User: The target is a phage gp6-like head-tail connector protein from Bacillaceae: MLEKLKNYLRVTWDDENEDLDQILKRGKDYLNEIAGVELDFEKDSLAIQLLLDFGRYVYNNSFELFEANFESQLLRLSLREGLKEHAENE

The starting antibody Fv is: VH: QVQLQESGAEVMKPGASVKISCKATGYTSDDDLAEWVKQRPGHGLEWIGEILLDYGITYYNEKFKGKATFTADTSSNTAYMQLSSLTSEDSAVYYCARIYKAKEYWGQGTTLTVSS VL: DIELTQSPATLSVTPGDSVSLSCRASQSINRRLHWYQQKSHESPRLLIKYASKLESGIPSRFSGSGSGTDFTLSINSVETEDFGMYFCQQIFLPPLTFGGGTKLEIK

In silico complex, binder last:
């Protein structure tokens, strides 16, 4: 995931790798909390999109704009996982 | 050794659609990004948007939503941009750029002319 | 959208002159600014990443500086191959907009 984020940001240097890893860990925790499950950040396109854009906005000190700009996608993520959980409990 | 080849120049009539291709050679990539840029004389460079090829994840400049559609064929390492409902305002050179391992590679540009 | 204003629109110089090109952002973008050169009938060429990081293969006579809203591309001792268009692009937030460009031309 680190290399995907670095590509998305056009970062070729390695001296920010620890900081970028911390951003990714926070992004995964944030998105997992919204979804109520552990997301697959290797295969789930919506989760991957939201994680990469979380990374771009946080790297650029713009987290508040991330939440505003991705509100509908974050809602779609939450609803999608809620419907899956409801169907499996039925 | 990375090379990008865009499709050749196109002359189209208003109302038609066109599909511009951007083929990369010299790498096999699972995590590469394509970006599209429009250039008209007097309008500079305009960022149209981007696609993550393997996932089909797209981000469009709002200005080009409904005009441009991005797709990809990962087996041929080719990105595509379709422009719909062409008008004279769509006459431009269209560049693709591929971002791989955070390095940028630019295609040669595709000249589109829309005339009646 | 973040607007980038480049100045001057045209800069006429003699080879050997040193020049500075300006790019101003409509809001703070930290150092998230790229500089491109585009020669006649060619695709853009990345010169500088993140305001000041010289891309590999680019001559050391090119340098970049700035942070926040005001950015400068400097060319020390312009060579004949340097004439063409220069664009800035912000990579802070999508849409990843470009400036209007500065034409560097022979006097």
């Amino acid at each position: 995931m680190l290399e995907k984020l670095k590509n998305y940001l056009r970062v070729t240097w390695d001296d920010e790798n620890e900081d970028l890893d911390q951003i990714l860990k926070r992004g995964k925790d944030y998105l997992n909390e919204i979804a109520g499950v552990e997301l697959d950040f290797e295969k789930d396109s919506l989760a991957i999109q939201l994680l990469l854009d979380f990374g771009r906005y946080v790297y650029n000190n713009s987290f508040e704009l991330f939440e505003a700009n991705f509100e509908s996608q974050l809602l779609r993520l939450s609803l999608r996982e809620g419907l899956k959980e409801h169907a499996e409990n039925e | 050794q990375v090379q990008l080849q865009e499709s050749g120049a196109e002359v189209m009539k208003p109302g038609a659609s066109v599909k511009i291709s951007c083929k990369a050679t010299g790498y096999t990539s699972d995590d590469d990004l394509a970006e599209w840029v429009k250039q008209r004389p007097g309008h500079g460079l305009e960022w149209i948007g981007e696609i993550l090829l393997d996932y089909g994840i797209t981000y469009y400049n709002e200005k080009f939503k409904g005009k441009a559609t991005f797709t990809a064929d990962t087996s041929s390492n080719t990105a595509y941009m379709q422009l719909s409902s062409l008008t004279s305002e769509d006459s431009a050179v269209y560049y693709c750029a591929r971002i791989y391992k955070a390095k940028e590679y630019w295609g040669q540009g595709t000249t589109l002319t829309v005339s009646s | 959208d973040i607007e980038l204003t480049q100045s001057p629109a045209t800069l006429s110089v003699t080879p050997g002159d040193s020049v500075s090109l300006s790019c101003r952002a409509s809001q703070s973008i930290n150092r998230r600014l790229h500089w491109y050169q585009q020669k006649s009938h060619e695709s853009p060429r990345l010169l500088i990443k993140y305001a000041s990081k010289l891309e590999s293969g680019i001559p050391s006579r090119f340098s970049g500086s700035g942070s926040g809203t005001d950015f400068t591309l400097s060319i020390n001792s312009v060579e004949t191959e340097d004439f063409g268009m220069y664009f800035c692009q912000q990579i802070f937030l999508p849409p990843l907009t470009f400036g209007g460009g500065t034409k560097l031309e022979i006097k």

Where do they meet?

Reply: Antibody residues carry H: or L: for the heavy or light chain, target residues have no prefix, and numbering runs sequentially along each chain. The heavy chain meets K4, N7 and Y8 on one helix and forms salt bridges with K4, R10 and R56. The light chain covers the loop around R10 and W13, along with Y59 and N60. All structures and binding outcomes here are computed, not measured.

User: What happens with H:E50F and L:K53I?

Reply: The pair is predicted to bind far worse, and the antibody cannot be placed reliably. H:E50 normally hydrogen-bonds to Y8 and pairs with R56, while L:K53 rests against W13. Phenylalanine cannot replace those polar bonds, a plausible cause, though either mutation may contribute.

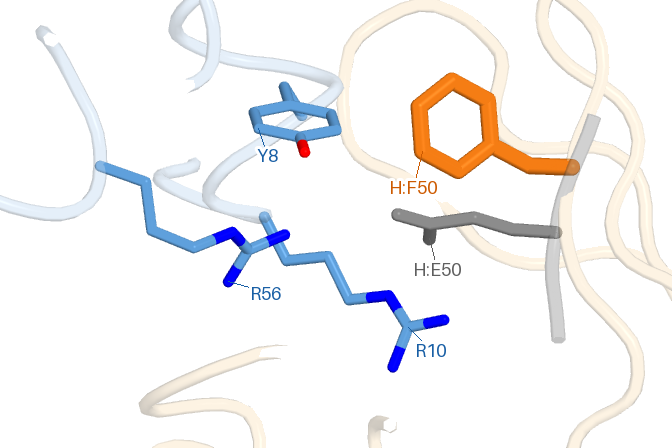
H:E50F beside Y8, R10 and R56, with the old side chain gray, the new one orange and target residues blue. The close-ups each come from a single predicted structure, whose polar contacts are dashed; a bond that most other predictions lack is treated as absent in the text.

User: And H:K101P with L:K49G?

Reply: This trial is predicted to impair binding. Glycine gives up L:K49's contacts with R10, and the backbone hydrogen bonds from H:99, H:101 and H:102 to N7 disappear. Proline lacks an amide hydrogen and may also distort that loop.

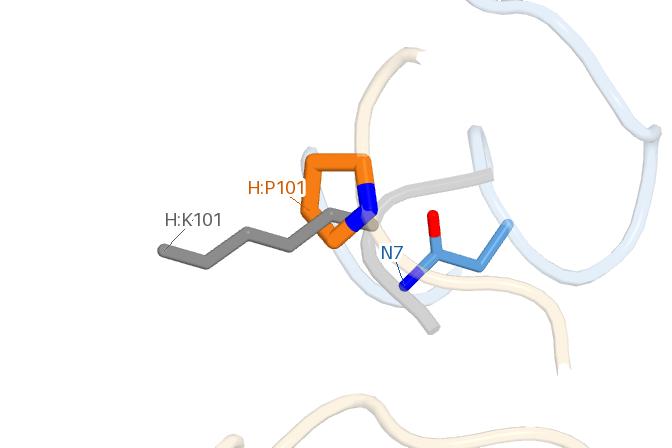
H:K101P next to N7.

User: What about H:D31N alone?

Reply: Predicted binding is about the same, so the starting design remains the baseline. Asparagine loses the K4 salt bridge but keeps the K4 packing and backbone bond to N7, adding a hydrogen bond to E3's backbone. The charge here seems dispensable.

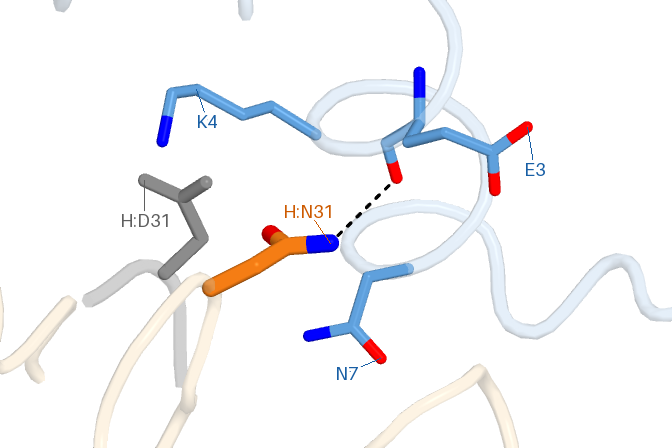
H:D31N among E3, K4 and N7.

User: How do H:A102I and L:F92D fare?

Reply: They make a far poorer predicted binder, with no dependable model of the complex. H:A102 fits against R10, V11 and T12, where isoleucine may be too bulky. Aspartate also replaces a ring lying against N60 with a charge.

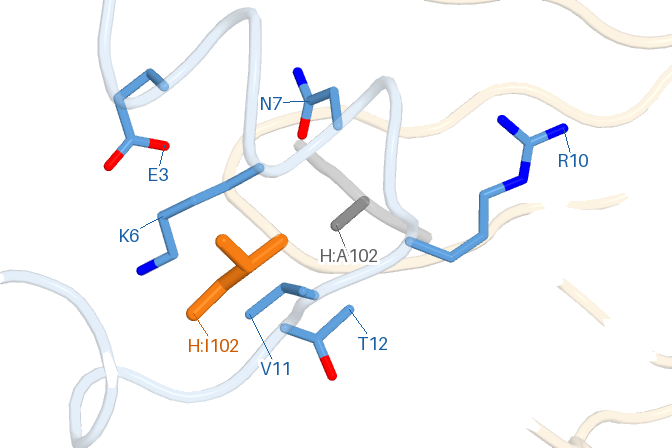
H:A102I with E3, K6, N7, R10, V11 and T12.

User: What do L:R32H and L:L96R do?

Reply: They are predicted to impair binding severely, leaving the antibody's placement uncertain. Histidine may not reach L:R32's hydrogen-bond partners, N60 and the Y59 backbone. Arginine at L:96 could be repelled by nearby R10 and R56.

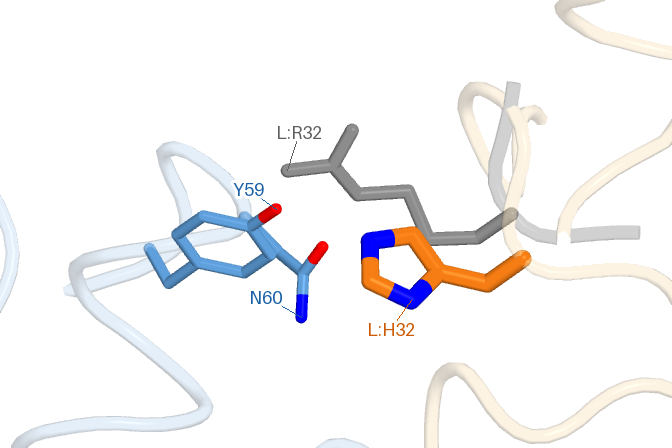
L:R32H beside Y59 and N60.

User: And H:I99V with H:Y100N?

Reply: Predicted binding hardly changes, and neither is kept. The smaller valine preserves the backbone bond to N7 and the packing against R10, while either residue at H:100 only grazes N7.

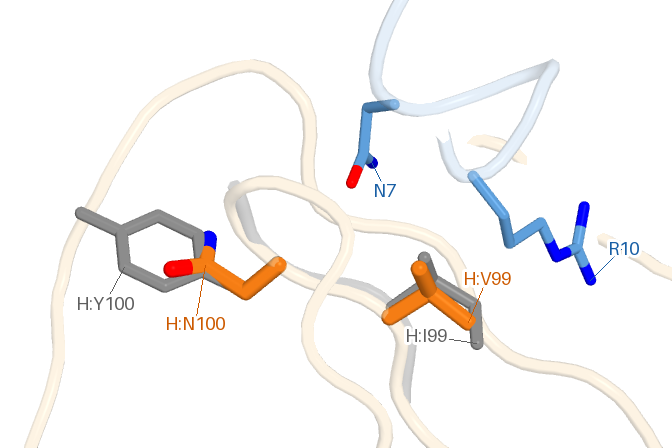
H:I99V and H:Y100N near N7 and R10.

User: What about H:D31P, L:Y50F and L:P94V?

Reply: This design is predicted to bind far worse. Proline loses the K4 and N7 contacts, and valine loses the packing against R56. Phenylalanine lacks tyrosine's hydroxyl and no longer bonds to L9's backbone, trading V11 and Y59 for D15 and E16. Each loss could matter.

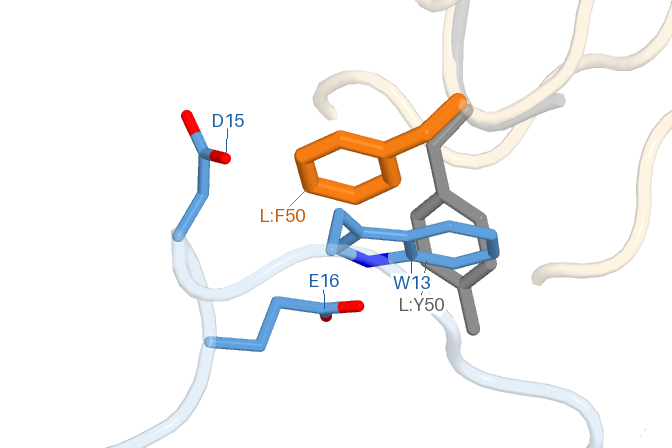
L:Y50F near W13, D15 and E16, with the old binder overlaid on the new pose.

User: How does H:L33I fare?

Reply: It is predicted to improve binding and becomes the baseline. Leucine only brushes N7 and R10, whereas isoleucine sits against Y8. H:Y59 also gains hydrogen bonds to Y8 and D53, so branching closer to the backbone may help this patch fit together.

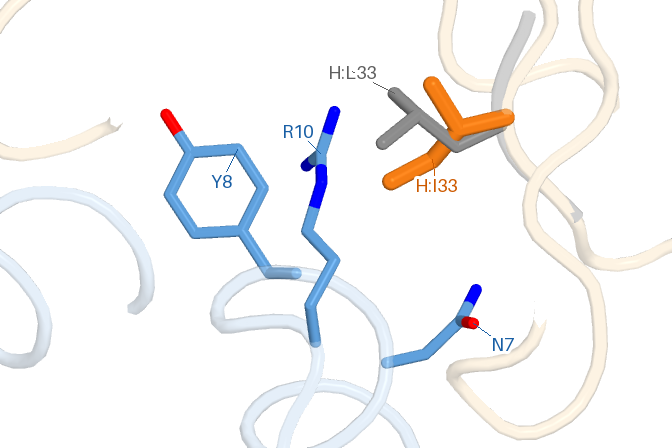
H:L33I with N7, Y8 and R10.

User: And L:N30L with L:K53R?

Reply: The result is a better predicted binder, and both carry forward. Asparagine scarcely reaches N61, while leucine lays its nonpolar surface against N60. Arginine rests on W13 as lysine does, so the new packing is the likelier explanation, though this trial cannot separate them.

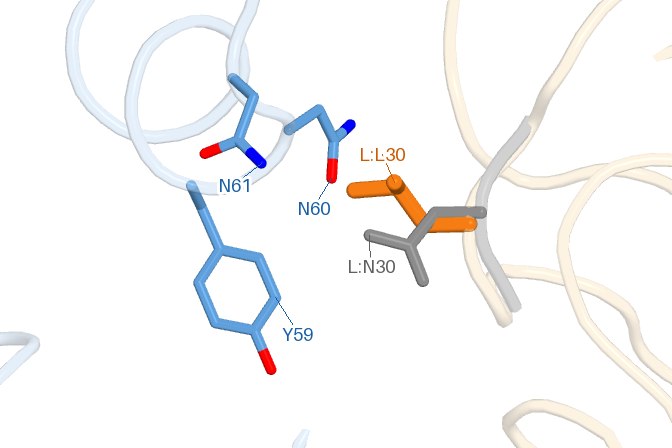
L:N30L beside Y59, N60 and N61.

User: What happens with H:E104D and L:F92N?

Reply: Together they are predicted to bind far worse. H:D104 gains a salt bridge with R10, but H:E50, which pairs with R10 in the current baseline, switches to R56. Asparagine at L:92 loses both the packing and the backbone bond to N60. A new salt bridge apparently cannot offset the losses.

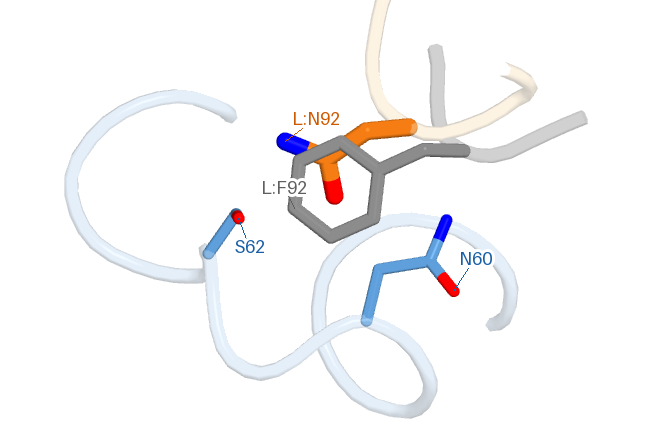
L:F92N near N60 and S62.

User: What about H:D31L and H:I33Q?

Reply: They are predicted to impair binding. Leucine still touches K4 but loses the salt bridge and the N7 bond. Polar glutamine makes little contact with N7 and Y8, and H:Y59 lets go of Y8, suggesting that this patch loosens.

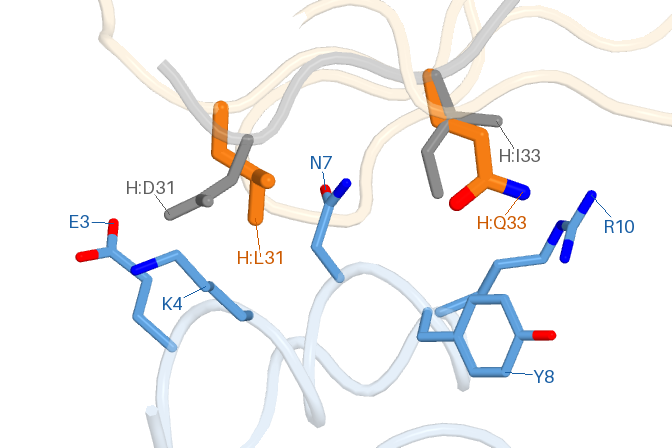
H:D31L and H:I33Q with E3, K4, N7, Y8 and R10.

User: And H:D31Y with L:R53E?

Reply: That makes a poorer predicted binder. Tyrosine spreads over E3, K4 and N7 without the salt bridge. Glutamate largely leaves W13, perhaps because an aromatic face suits a long, positive side chain better.

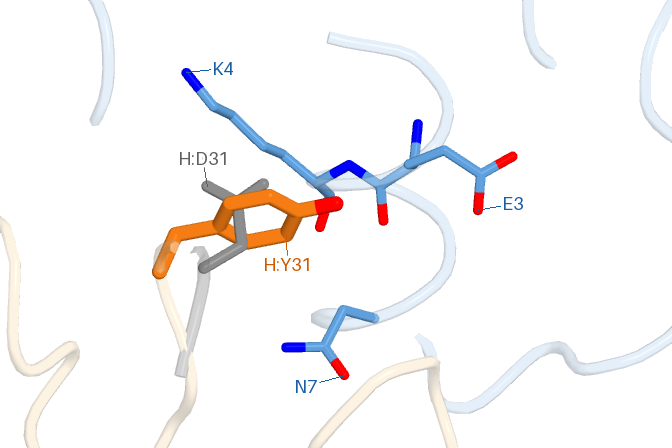
H:D31Y beside E3, K4 and N7.

User: How do H:Y100F, L:R32S and L:F92Y fare?

Reply: The combination is predicted to bind far worse. H:100 stays peripheral, and L:Y92 adds hydrogen bonds to S62 and the N60 backbone. Short serine still bonds to N60 but abandons Y59, which may be the main cost.

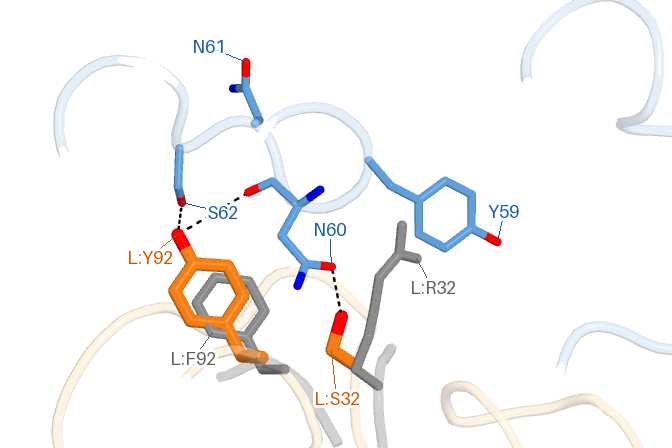
L:F92Y and L:R32S among Y59, N60, N61 and S62.

User: What do H:K103R and L:R53K do?

Reply: They leave predicted binding essentially unchanged, so the baseline stands. H:R103 adds contact with T12, and lysine keeps W13. Either positive residue seems acceptable at L:53, which supports L:N30L as the source of the earlier gain.

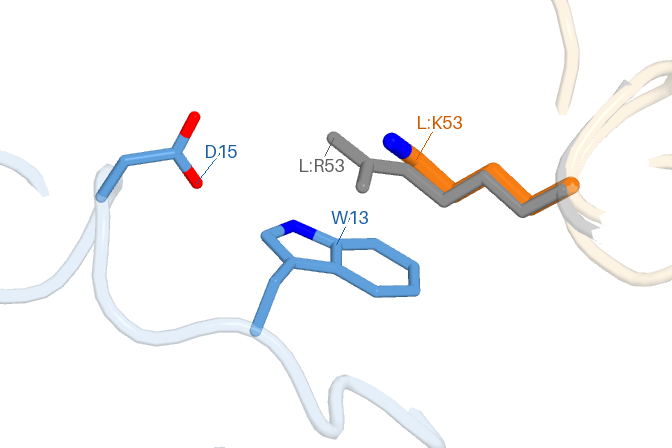
L:R53K near W13 and D15.

User: And H:Y59A alone?

Reply: It is predicted to bind worse. Alanine removes the packing and hydrogen bonds with both Y8 and D53. As the only mutation, it shows that this tyrosine contributes in the model, probably through both ring and hydroxyl.

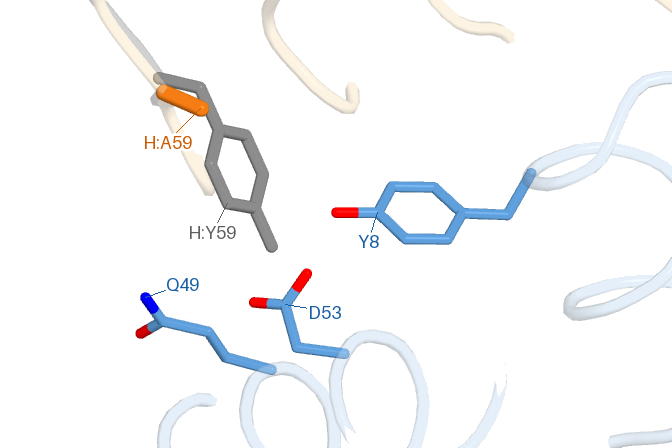
H:Y59A with Y8, Q49 and D53.

User: What about H:L52I, H:D54E and L:P94Q?

Reply: They are predicted to improve binding and join the baseline. The longer glutamate forms a K4 salt bridge where aspartate has no consistent contact. Glutamine exchanges proline's packing against R56 for a hydrogen bond to Y8, and H:52 stays marginal. H:Y55 also gains bonds to K4 and the E42 backbone. No single mutation can take the credit.

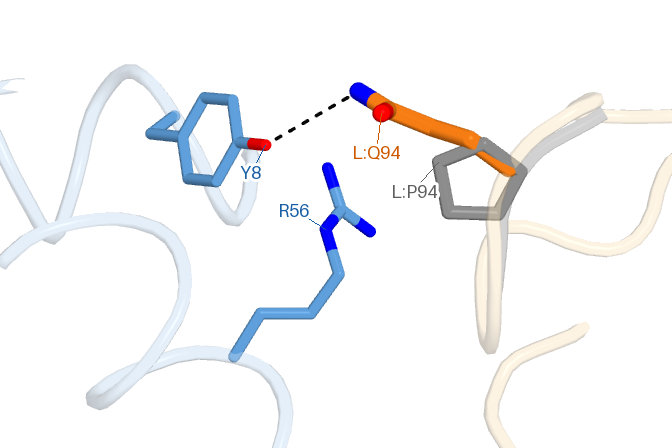
L:P94Q beside Y8 and R56.

User: Which design is best overall?

Reply: The one carrying H:L33I, H:L52I, H:D54E, L:N30L, L:K53R and L:P94Q is predicted to bind far better than the start, with a confidently modelled interface.

Its sequence is: VH: QVQLQESGAEVMKPGASVKISCKATGYTSDDDIAEWVKQRPGHGLEWIGEIILEYGITYYNEKFKGKATFTADTSSNTAYMQLSSLTSEDSAVYYCARIYKAKEYWGQGTTLTVSS VL: DIELTQSPATLSVTPGDSVSLSCRASQSILRRLHWYQQKSHESPRLLIKYASRLESGIPSRFSGSGSGTDFTLSINSVETEDFGMYFCQQIFLQPLTFGGGTKLEIK

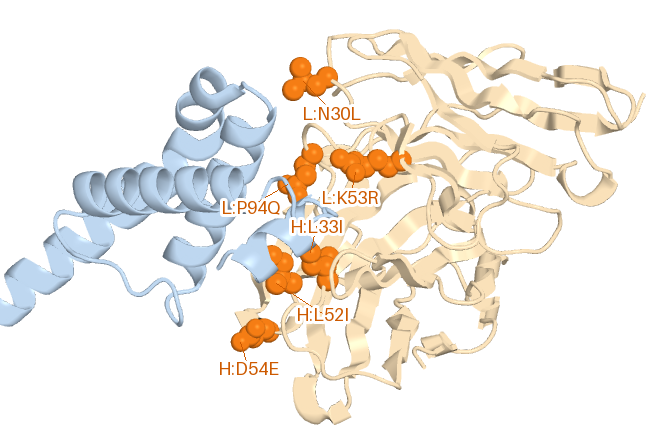
The final complex, with the target pale blue, the binder pale orange and changed side chains as orange spheres.

User: What does this target want from a binder?

Reply: The predictions favor acids facing its positive residues: H:E35 and H:E50 at R10, and H:D31 and H:E54 at K4, though asparagine serves at H:31. Around Y8, they favor isoleucine at H:33 and tyrosine at H:59, the best-isolated effects, with glutamine at L:94 a possible help. N7 takes backbone hydrogen bonds from the heavy-chain loop that includes small H:A102.

On the light chain, they favor arginine at L:32 and tyrosine at L:50 against Y59, hydrophobic L:L30 and L:F92 against N60, lysine at L:49 beside R10, and lysine or arginine at L:53 on W13.

They argue against proline at H:31 or H:101, bulky hydrophobic residues at H:50 or H:102, shorter side chains at L:32, and small polar ones at L:92, although those warnings all come from combined mutations.